Designing a minibinder against a DUF779 domain-containing protein

How does a small helical protein grip a surface that mixes oily side chains, acidic groups and exposed loop backbone? This site on a DUF779 domain-containing protein from Ideonella poses that problem: covering nonpolar surface generally pays, but polar groups stripped of water need new partners.

Target sequence: MTDVPRVVATEAARALLARLRAKHGEILIYQSHGCCDGSTPMAFKPTELNLGKDDLRYGEIDGTPLWMGRTQVDYTIGTQLILDVGQGSLGTFSLEDGEGQHFKTTSRAWTDQEFAWLRANPLE

Starting binder, 83 residues: SAFSPKSKEEREELKQILIREFRRELGDNLPEAGAGRGANVILEAVDAGEPTAEQMVARLREFFPSMPEEKLEVIRRILRRLQ

A model of the two together, with the target as the first chain:
């Protein structure tokens, strides 16, 4: 059984991330805290955030880490998170906002085999 | 006017005021880092001798060319209130 990625990305999202890395250097994606409504993933430089004990490195895309708050994990872990791109600025001041684009997510249900692997390999 | 800081400490105080106001008024999920980036654009306008709300908004349009007009209008009101 090969590793099961908890987060993946569309070609458009990978292209946007590559463009942001070329322009800004090292970046990360932060899925902000949201109680019941989900949140927009946003790109920042690592120096622009104070990640701490309440944040978890959830996965990565082409070497770019995706972080989220630990409370967000419970809402996210039941499906594969798929990072995608929408056109237009959401007014979030994040790095992709300067490109006139925004990140968004969709999700996919795990297969039984994937779920078994994930149960055996918790995030921790 | 708040947009005439006379020390590094006053400039940082202005930045924190802008972050607080942006987070309160621009949306439920605006993180401190995003508000900080927006505040830095405003501070750059102040540093350049461009302290009117219209000048600061013009600089925001330059940095964030697709910013929704509704959000720019909220920001303009914040900036005018602080002047």
């Amino acid at each position: 059984m090969t590793d099961v990625p908890r987060v993946v990305a569309t070609e458009a999202a990978r292209a946007l991330l590559a463009r942001l890395r070329a322009k800004h250097g090292e970046i990360l994606i932060y899925q902000s805290h949201g109680c019941c409504d989900g949140s927009t993933p946003m790109a920042f430089k690592p120096t622009e955030l104070n990640l701490g004990k309440d944040d978890l490195r959830y996965g990565e895309i082409d070497g770019t880490p995706l972080w989220m708050g630990r409370t967000q994990v419970d809402y996210t872990i039941g499906t594969q998170l798929i990072l995608d791109v929408g056109q237009g600025s959401l007014g979030t001041f994040s790095l992709e906002d300067g490109e006139g684009q925004h990140f968004k997510t969709t999700s996919r249900a795990w297969t039984d085999q994937e779920f078994a692997w994930l149960r055996a390999n918790p995030l921790e | 006017s708040a947009f005439s800081p006379k020390s590094k400490e006053e400039r940082e105080e202005l930045k924190q005021i802008l972050i607080r106001e942006f987070r309160r008024e621009l949306g439920d999920n605006l993180p401190e880092a995003g508000a900080g980036r927006g505040a830095n654009v405003i501070l750059e306008a102040v540093d350049a001798g461009e302290p009117t709300a219209e000048q600061m908004v013009a600089r925001l349009r330059e940095f964030f060319p697709s910013m929704p007009e509704e959000k720019l209008e909220v920001i303009r009101r914040i900036l005018r209130r602080l002047q």

All structures and binding outcomes here are computed predictions rather than measurements. Residues belong to the binder unless marked as the target's. Each trial mutates the incumbent, the best design so far, and is judged against it.

1. Q: What is the binding verdict on Q16E/D28G? A: Favorable, with stronger predicted binding. Position 16, in helix 1, has no lasting target contact before or after. D28 sits in a loop near target D37, a like charge, whereas G28 makes no steady contact. Relief of repulsion is a plausible cause, though the mutations are not tested separately. Both carry forward.

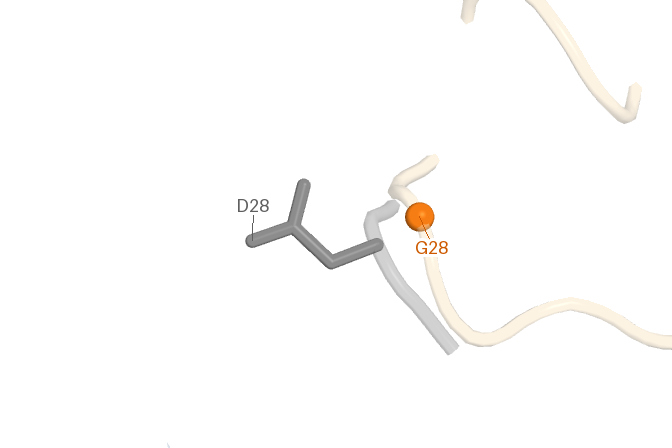
D28G, with no target residue near enough to draw; close-ups show old side chains in gray, new ones in orange and target residues in blue. Here and below, any dashes link polar atoms that lie close in one sampled model; the description keeps to bonds found in a majority of the models.

2. Q: Does N29K/R37K improve binding? A: No, predicted binding is far worse. Loop residue N29 only grazes the target. R37, in helix 2, lies against target F44, E48, F93 and L95, forming a salt bridge to that glutamate and a hydrogen bond to the target F93 backbone. The variant has no reliable bound position. Lysine keeps the charge but may miss arginine's flat, hydrogen-bonding tip, although N29K could also contribute.

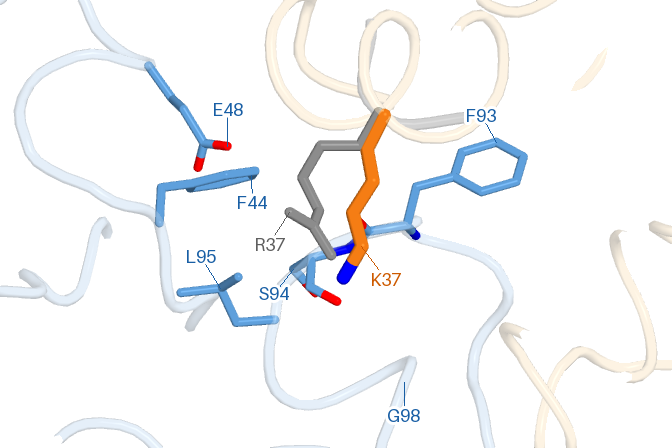
R37K, laid onto the earlier design's pose, with target F44, E48, F93 and L95.

3. Q: Does F64Y/S66A raise, lower or preserve binding? A: It raises predicted binding. F64, in a loop, rests against target F93 and D97. Tyrosine keeps both contacts, reaches target G98 and hydrogen-bonds to the target F93 backbone. Position 66 skims target S89 and G100 either way, while F22 loses its packing against target F93. The added hydroxyl is the likelier explanation, but the gain belongs to the pair, and both join the incumbent.

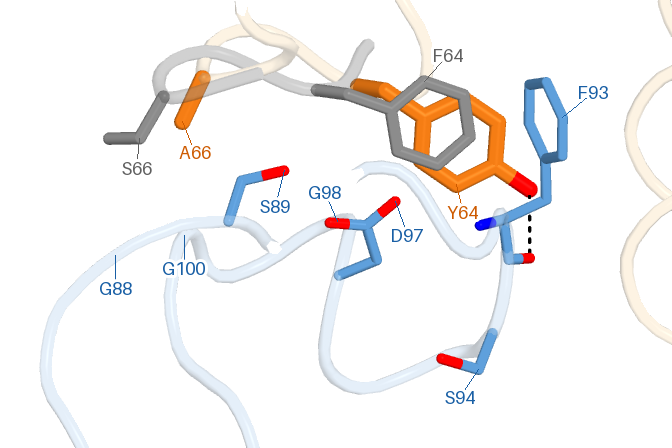
F64Y/S66A with target S89, F93, D97, G98 and G100.

4. Q: Would A33L hurt binding? A: Yes, predicted binding suffers greatly. A33, in helix 2, fits against target F44 and L49. Leucine keeps these and adds target Y30, while F22 and L60 meet target F93. However, Y64 loses target D97 and G98, suggesting that the extra bulk shifts the binder out of a better fit.

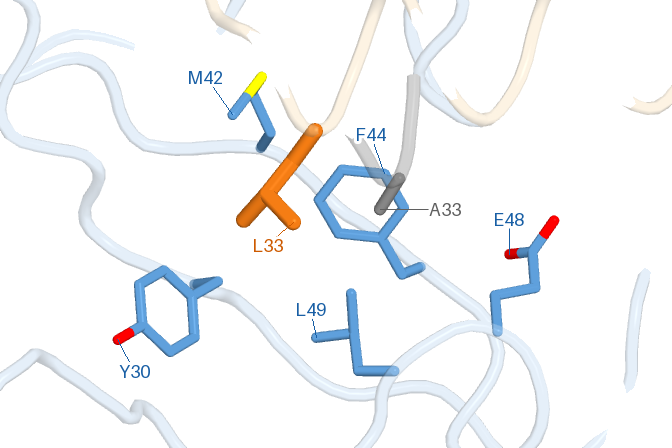
A33L with target Y30, F44 and L49.

5. Q: Does L30N/R37Q leave binding unaffected? A: No, binding is expected to drop sharply. Loop residue L30 covers target T92 and F93, and R37 pairs with target E48. The variant cannot be placed with confidence. Losing nonpolar cover, positive charge or both could be responsible.

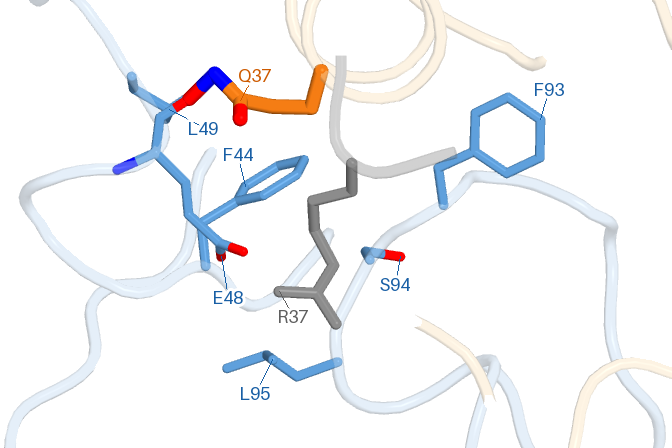
R37Q with target F44, E48 and F93.

6. Q: What is the verdict on L26N? A: Unfavorable, with much weaker predicted binding. L26, in helix 1, leans on target F93, while asparagine finds no steady partner on the target. A polar amide probably serves this oily neighborhood poorly.

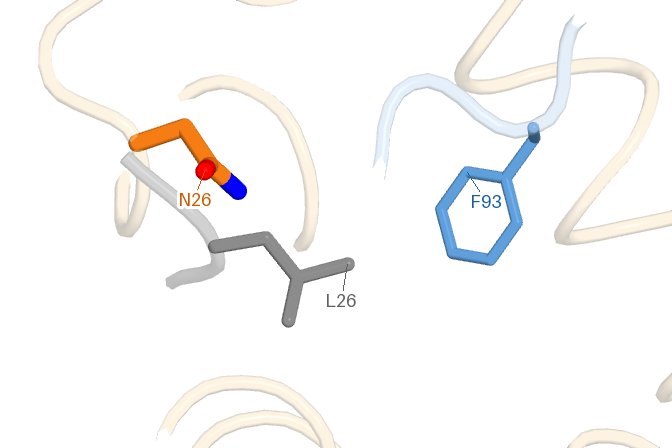
L26N with target F93.

7. Q: Does P68R improve binding? A: No, it makes modelled binding far worse. P68 touches target S89 from a loop, and arginine gives up that contact without gaining another. Proline also restricts the backbone, so it may help shape the loop carrying Y64 and M67.

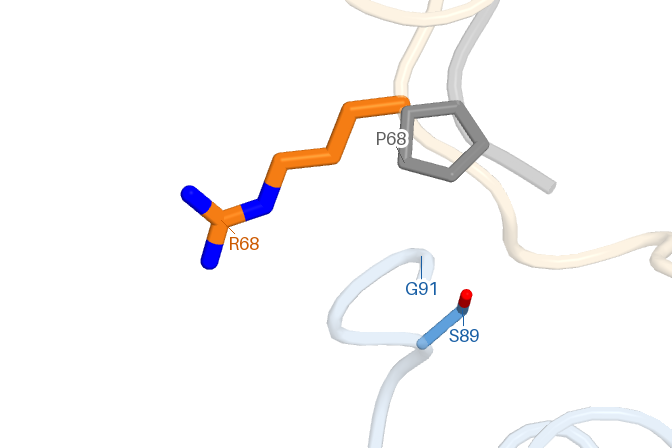
P68R with target S89 and G91.

8. Q: Does A66K/K71D raise, lower or preserve binding? A: It lowers predicted binding steeply. K66 reaches target E99 and G100, more contact than alanine makes. But K71, in helix 4, hydrogen-bonds to the target L90 backbone, whereas D71 only brushes that loop, and M67 loses target G91. Aspartate's side chain cannot donate the bond, which may outweigh anything gained at 66, though neither mutation is isolated.

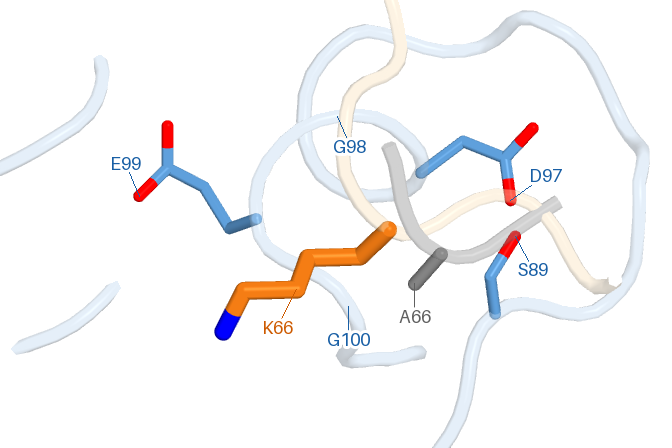
A66K with target S89, E99 and G100.

9. Q: Would R37M hurt binding? A: Yes, computed binding suffers badly. Methionine still lies against target F44, E48 and F93, but the salt bridge and backbone hydrogen bond are gone. With the packing partners unchanged, this single mutation argues that arginine's polar tip matters.

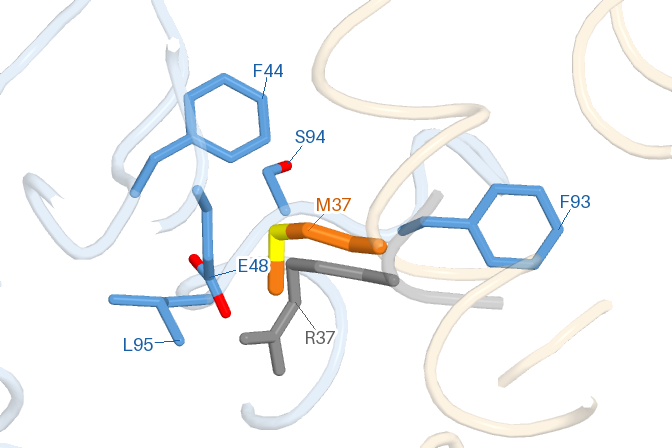
R37M with target F44, E48 and F93.

10. Q: Is binding unaffected by E9R/G38L? A: No, it is predicted to fall a long way. Position 9, in helix 1, has no steady target contact in either form. G38, in helix 2, scarcely reaches target F93. Leucine packs against that ring, but L26, L30 and M67 lose target F93, T92 and G91, respectively. Crowding is a reasonable inference, though the charge reversal cannot be excluded.

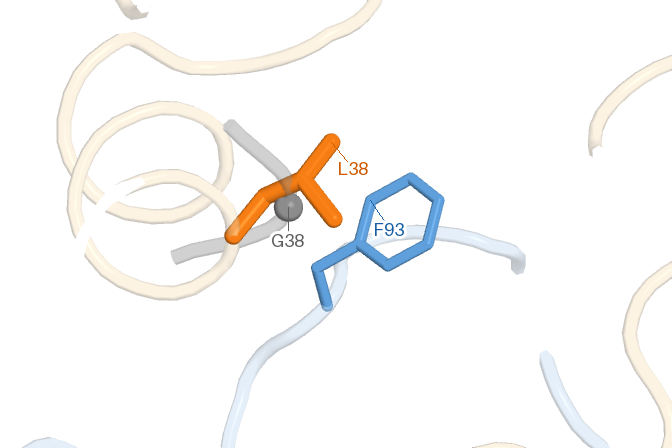
G38L with target F93.

11. Q: What is the binding verdict on Y64A? A: Unfavorable, as predicted binding is far weaker. Alanine only grazes target S89 and D97, giving up tyrosine's hydrogen bond and its packing against target F93, D97 and G98. A methyl group appears too short to span this space.

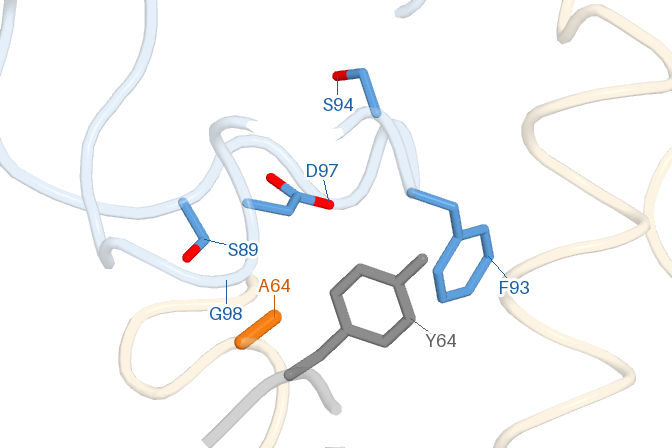
Y64A with target S89, F93, D97 and G98.

12. Q: Does A33I improve binding? A: No, modelled binding is much worse. Isoleucine meets target F44 and L49 just as alanine does, and F22 regains target F93, but Y64 loses target G98. As with leucine, a larger residue here seems to disturb the fit elsewhere.

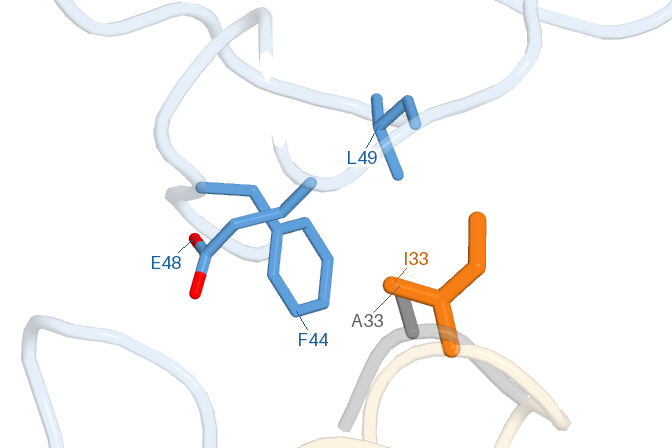
A33I with target F44, E48 and L49.

13. Q: Does F22A/G34I raise, lower or preserve binding? A: It greatly lowers predicted binding. F22, in helix 1, lightly touches target F93, and G34, in helix 2, skims target F44, T92 and F93. No dependable bound arrangement emerges for the variant. Isoleucine may not fit, or removing the ring may loosen the binder's own core.

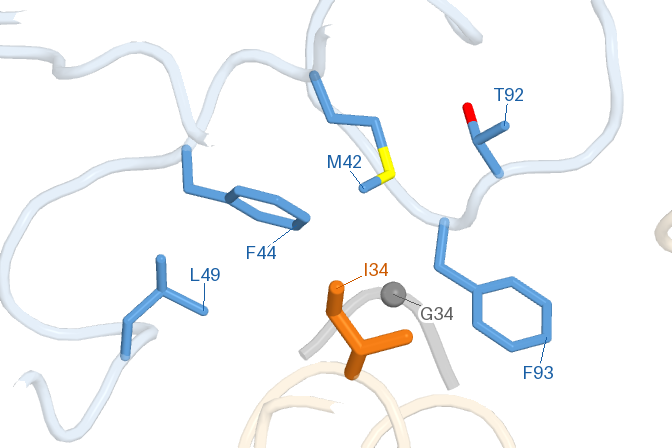
G34I with target F44, T92 and F93.

14. Q: Would R37A hurt binding? A: Yes, predicted binding suffers severely. Alanine retains only target F44, losing both the salt bridge and the hydrogen bond. F22, P31 and A33 gain contacts with target F93, S32 and Y30, respectively, while Y64 slips off target D97 and G98. The binder seems to resettle without replacing what arginine supplies.

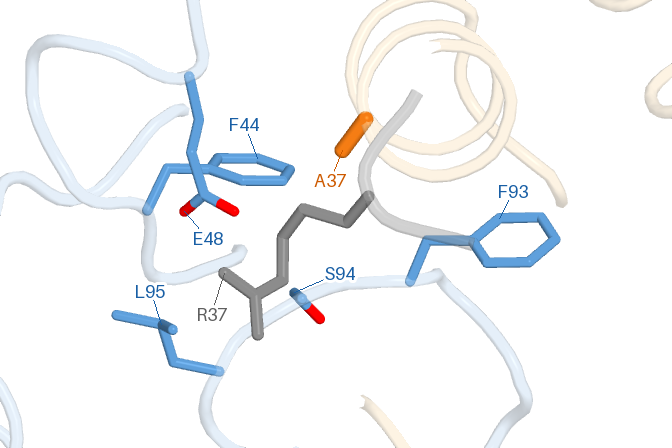
R37A with target F44, E48 and F93.

15. Q: Does G38A leave binding unaffected? A: No, binding is predicted to rise. The new methyl group sits against target F93, and K71 gains contact with target G91, although L26 and R37 no longer pack against target F93. Alanine plausibly fills a gap too small for leucine. G38A joins the incumbent.

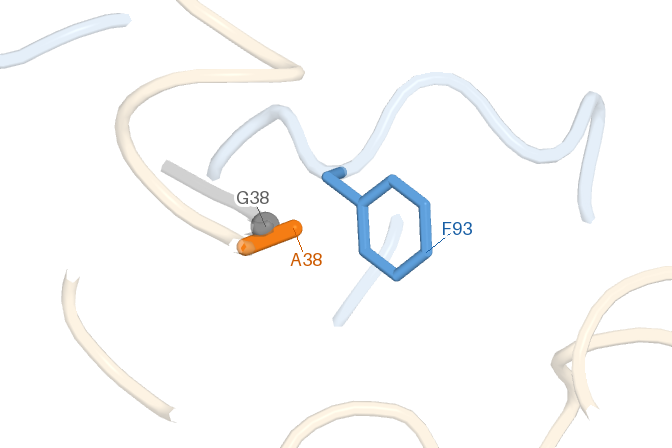
G38A with target F93.

16. Q: What is the verdict on Y64E? A: Unfavorable, with far weaker computed binding. The ring that rests on target F93, D97 and G98 is gone, and the variant's placement is uncertain. A negative charge near target D97 may compound the loss.

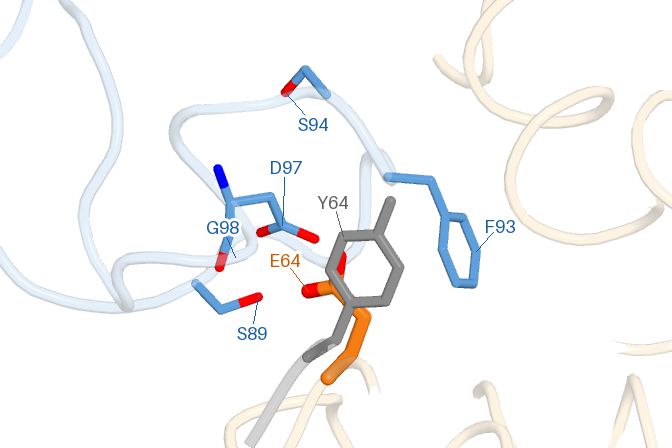
Y64E with target F93, D97 and G98.

17. Q: Does G34A/Y64R improve binding? A: No, predicted binding is far worse. Arginine could in principle pair with target D97, but no trustworthy complex results. Losing tyrosine fits the other results at 64, though a methyl group at 34 might also crowd target F44, T92 or F93.

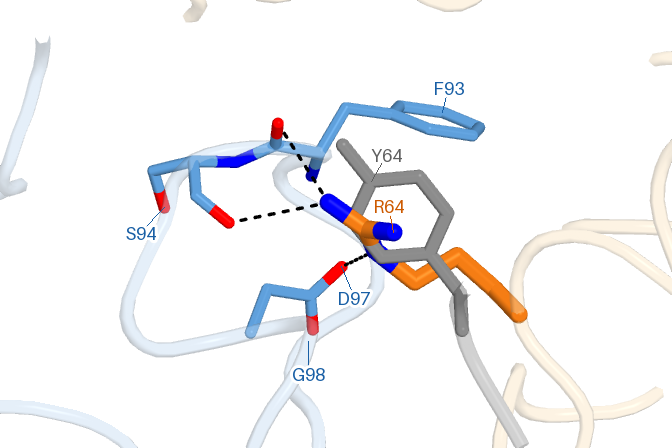
Y64R with target F93, D97 and G98.

18. Q: Does F63Q raise, lower or preserve binding? A: It raises predicted binding. Position 63, in helix 3, only brushes target G98 with either side chain, so the contacts do not explain the gain. F63Q is kept.

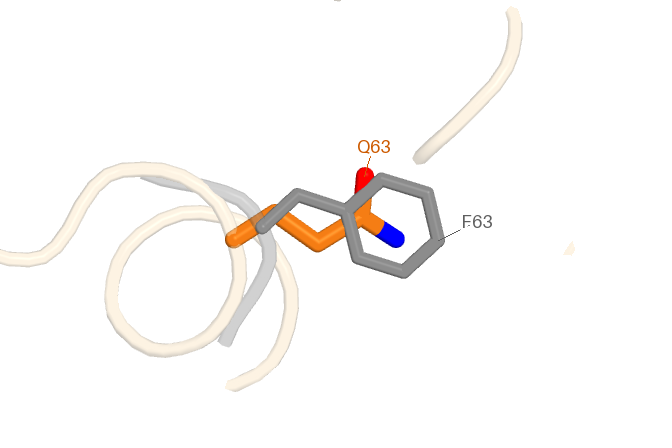
F63Q, with no target residue near enough to draw.

The best design overall carries Q16E/D28G/G38A/F63Q/F64Y/S66A. It is predicted to bind far better than the start, with a confidently modelled interface.

Final sequence: SAFSPKSKEEREELKEILIREFRRELGGNLPEAGAGRAANVILEAVDAGEPTAEQMVARLREQYPAMPEEKLEVIRRILRRLQ

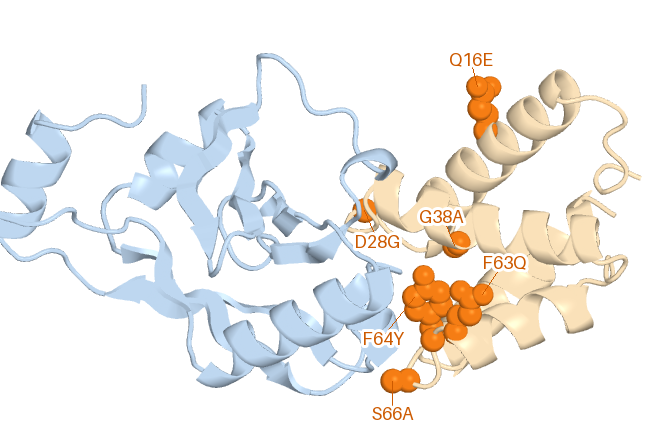
The final complex, with the target in pale blue, the binder in pale orange and side chains that differ from the start as orange spheres.

The predictions favor a binder that engages target F93 through both its ring and its backbone. Arginine at 37 and tyrosine at 64 each hydrogen-bond to that backbone. The arginine also pairs with target E48, while the tyrosine covers target D97 and G98. Nonpolar A38, M67 and I75 surround target F93, with L30 on target T92 and P31 on target M42. Lysine at 71 supplies a hydrogen bond to the target L90 backbone.

The predictions also favor small residues where helix 2 faces the target: alanine at 33 and 38, and probably glycine at 34, which is changed only in pairs. They support glutamine at 63 and keeping L26 and P68, although none of these packs against the target in the final model. They disfavor bulk at the tight helix 2 positions, replacing R37 or Y64, and possibly an acidic side chain near target D37.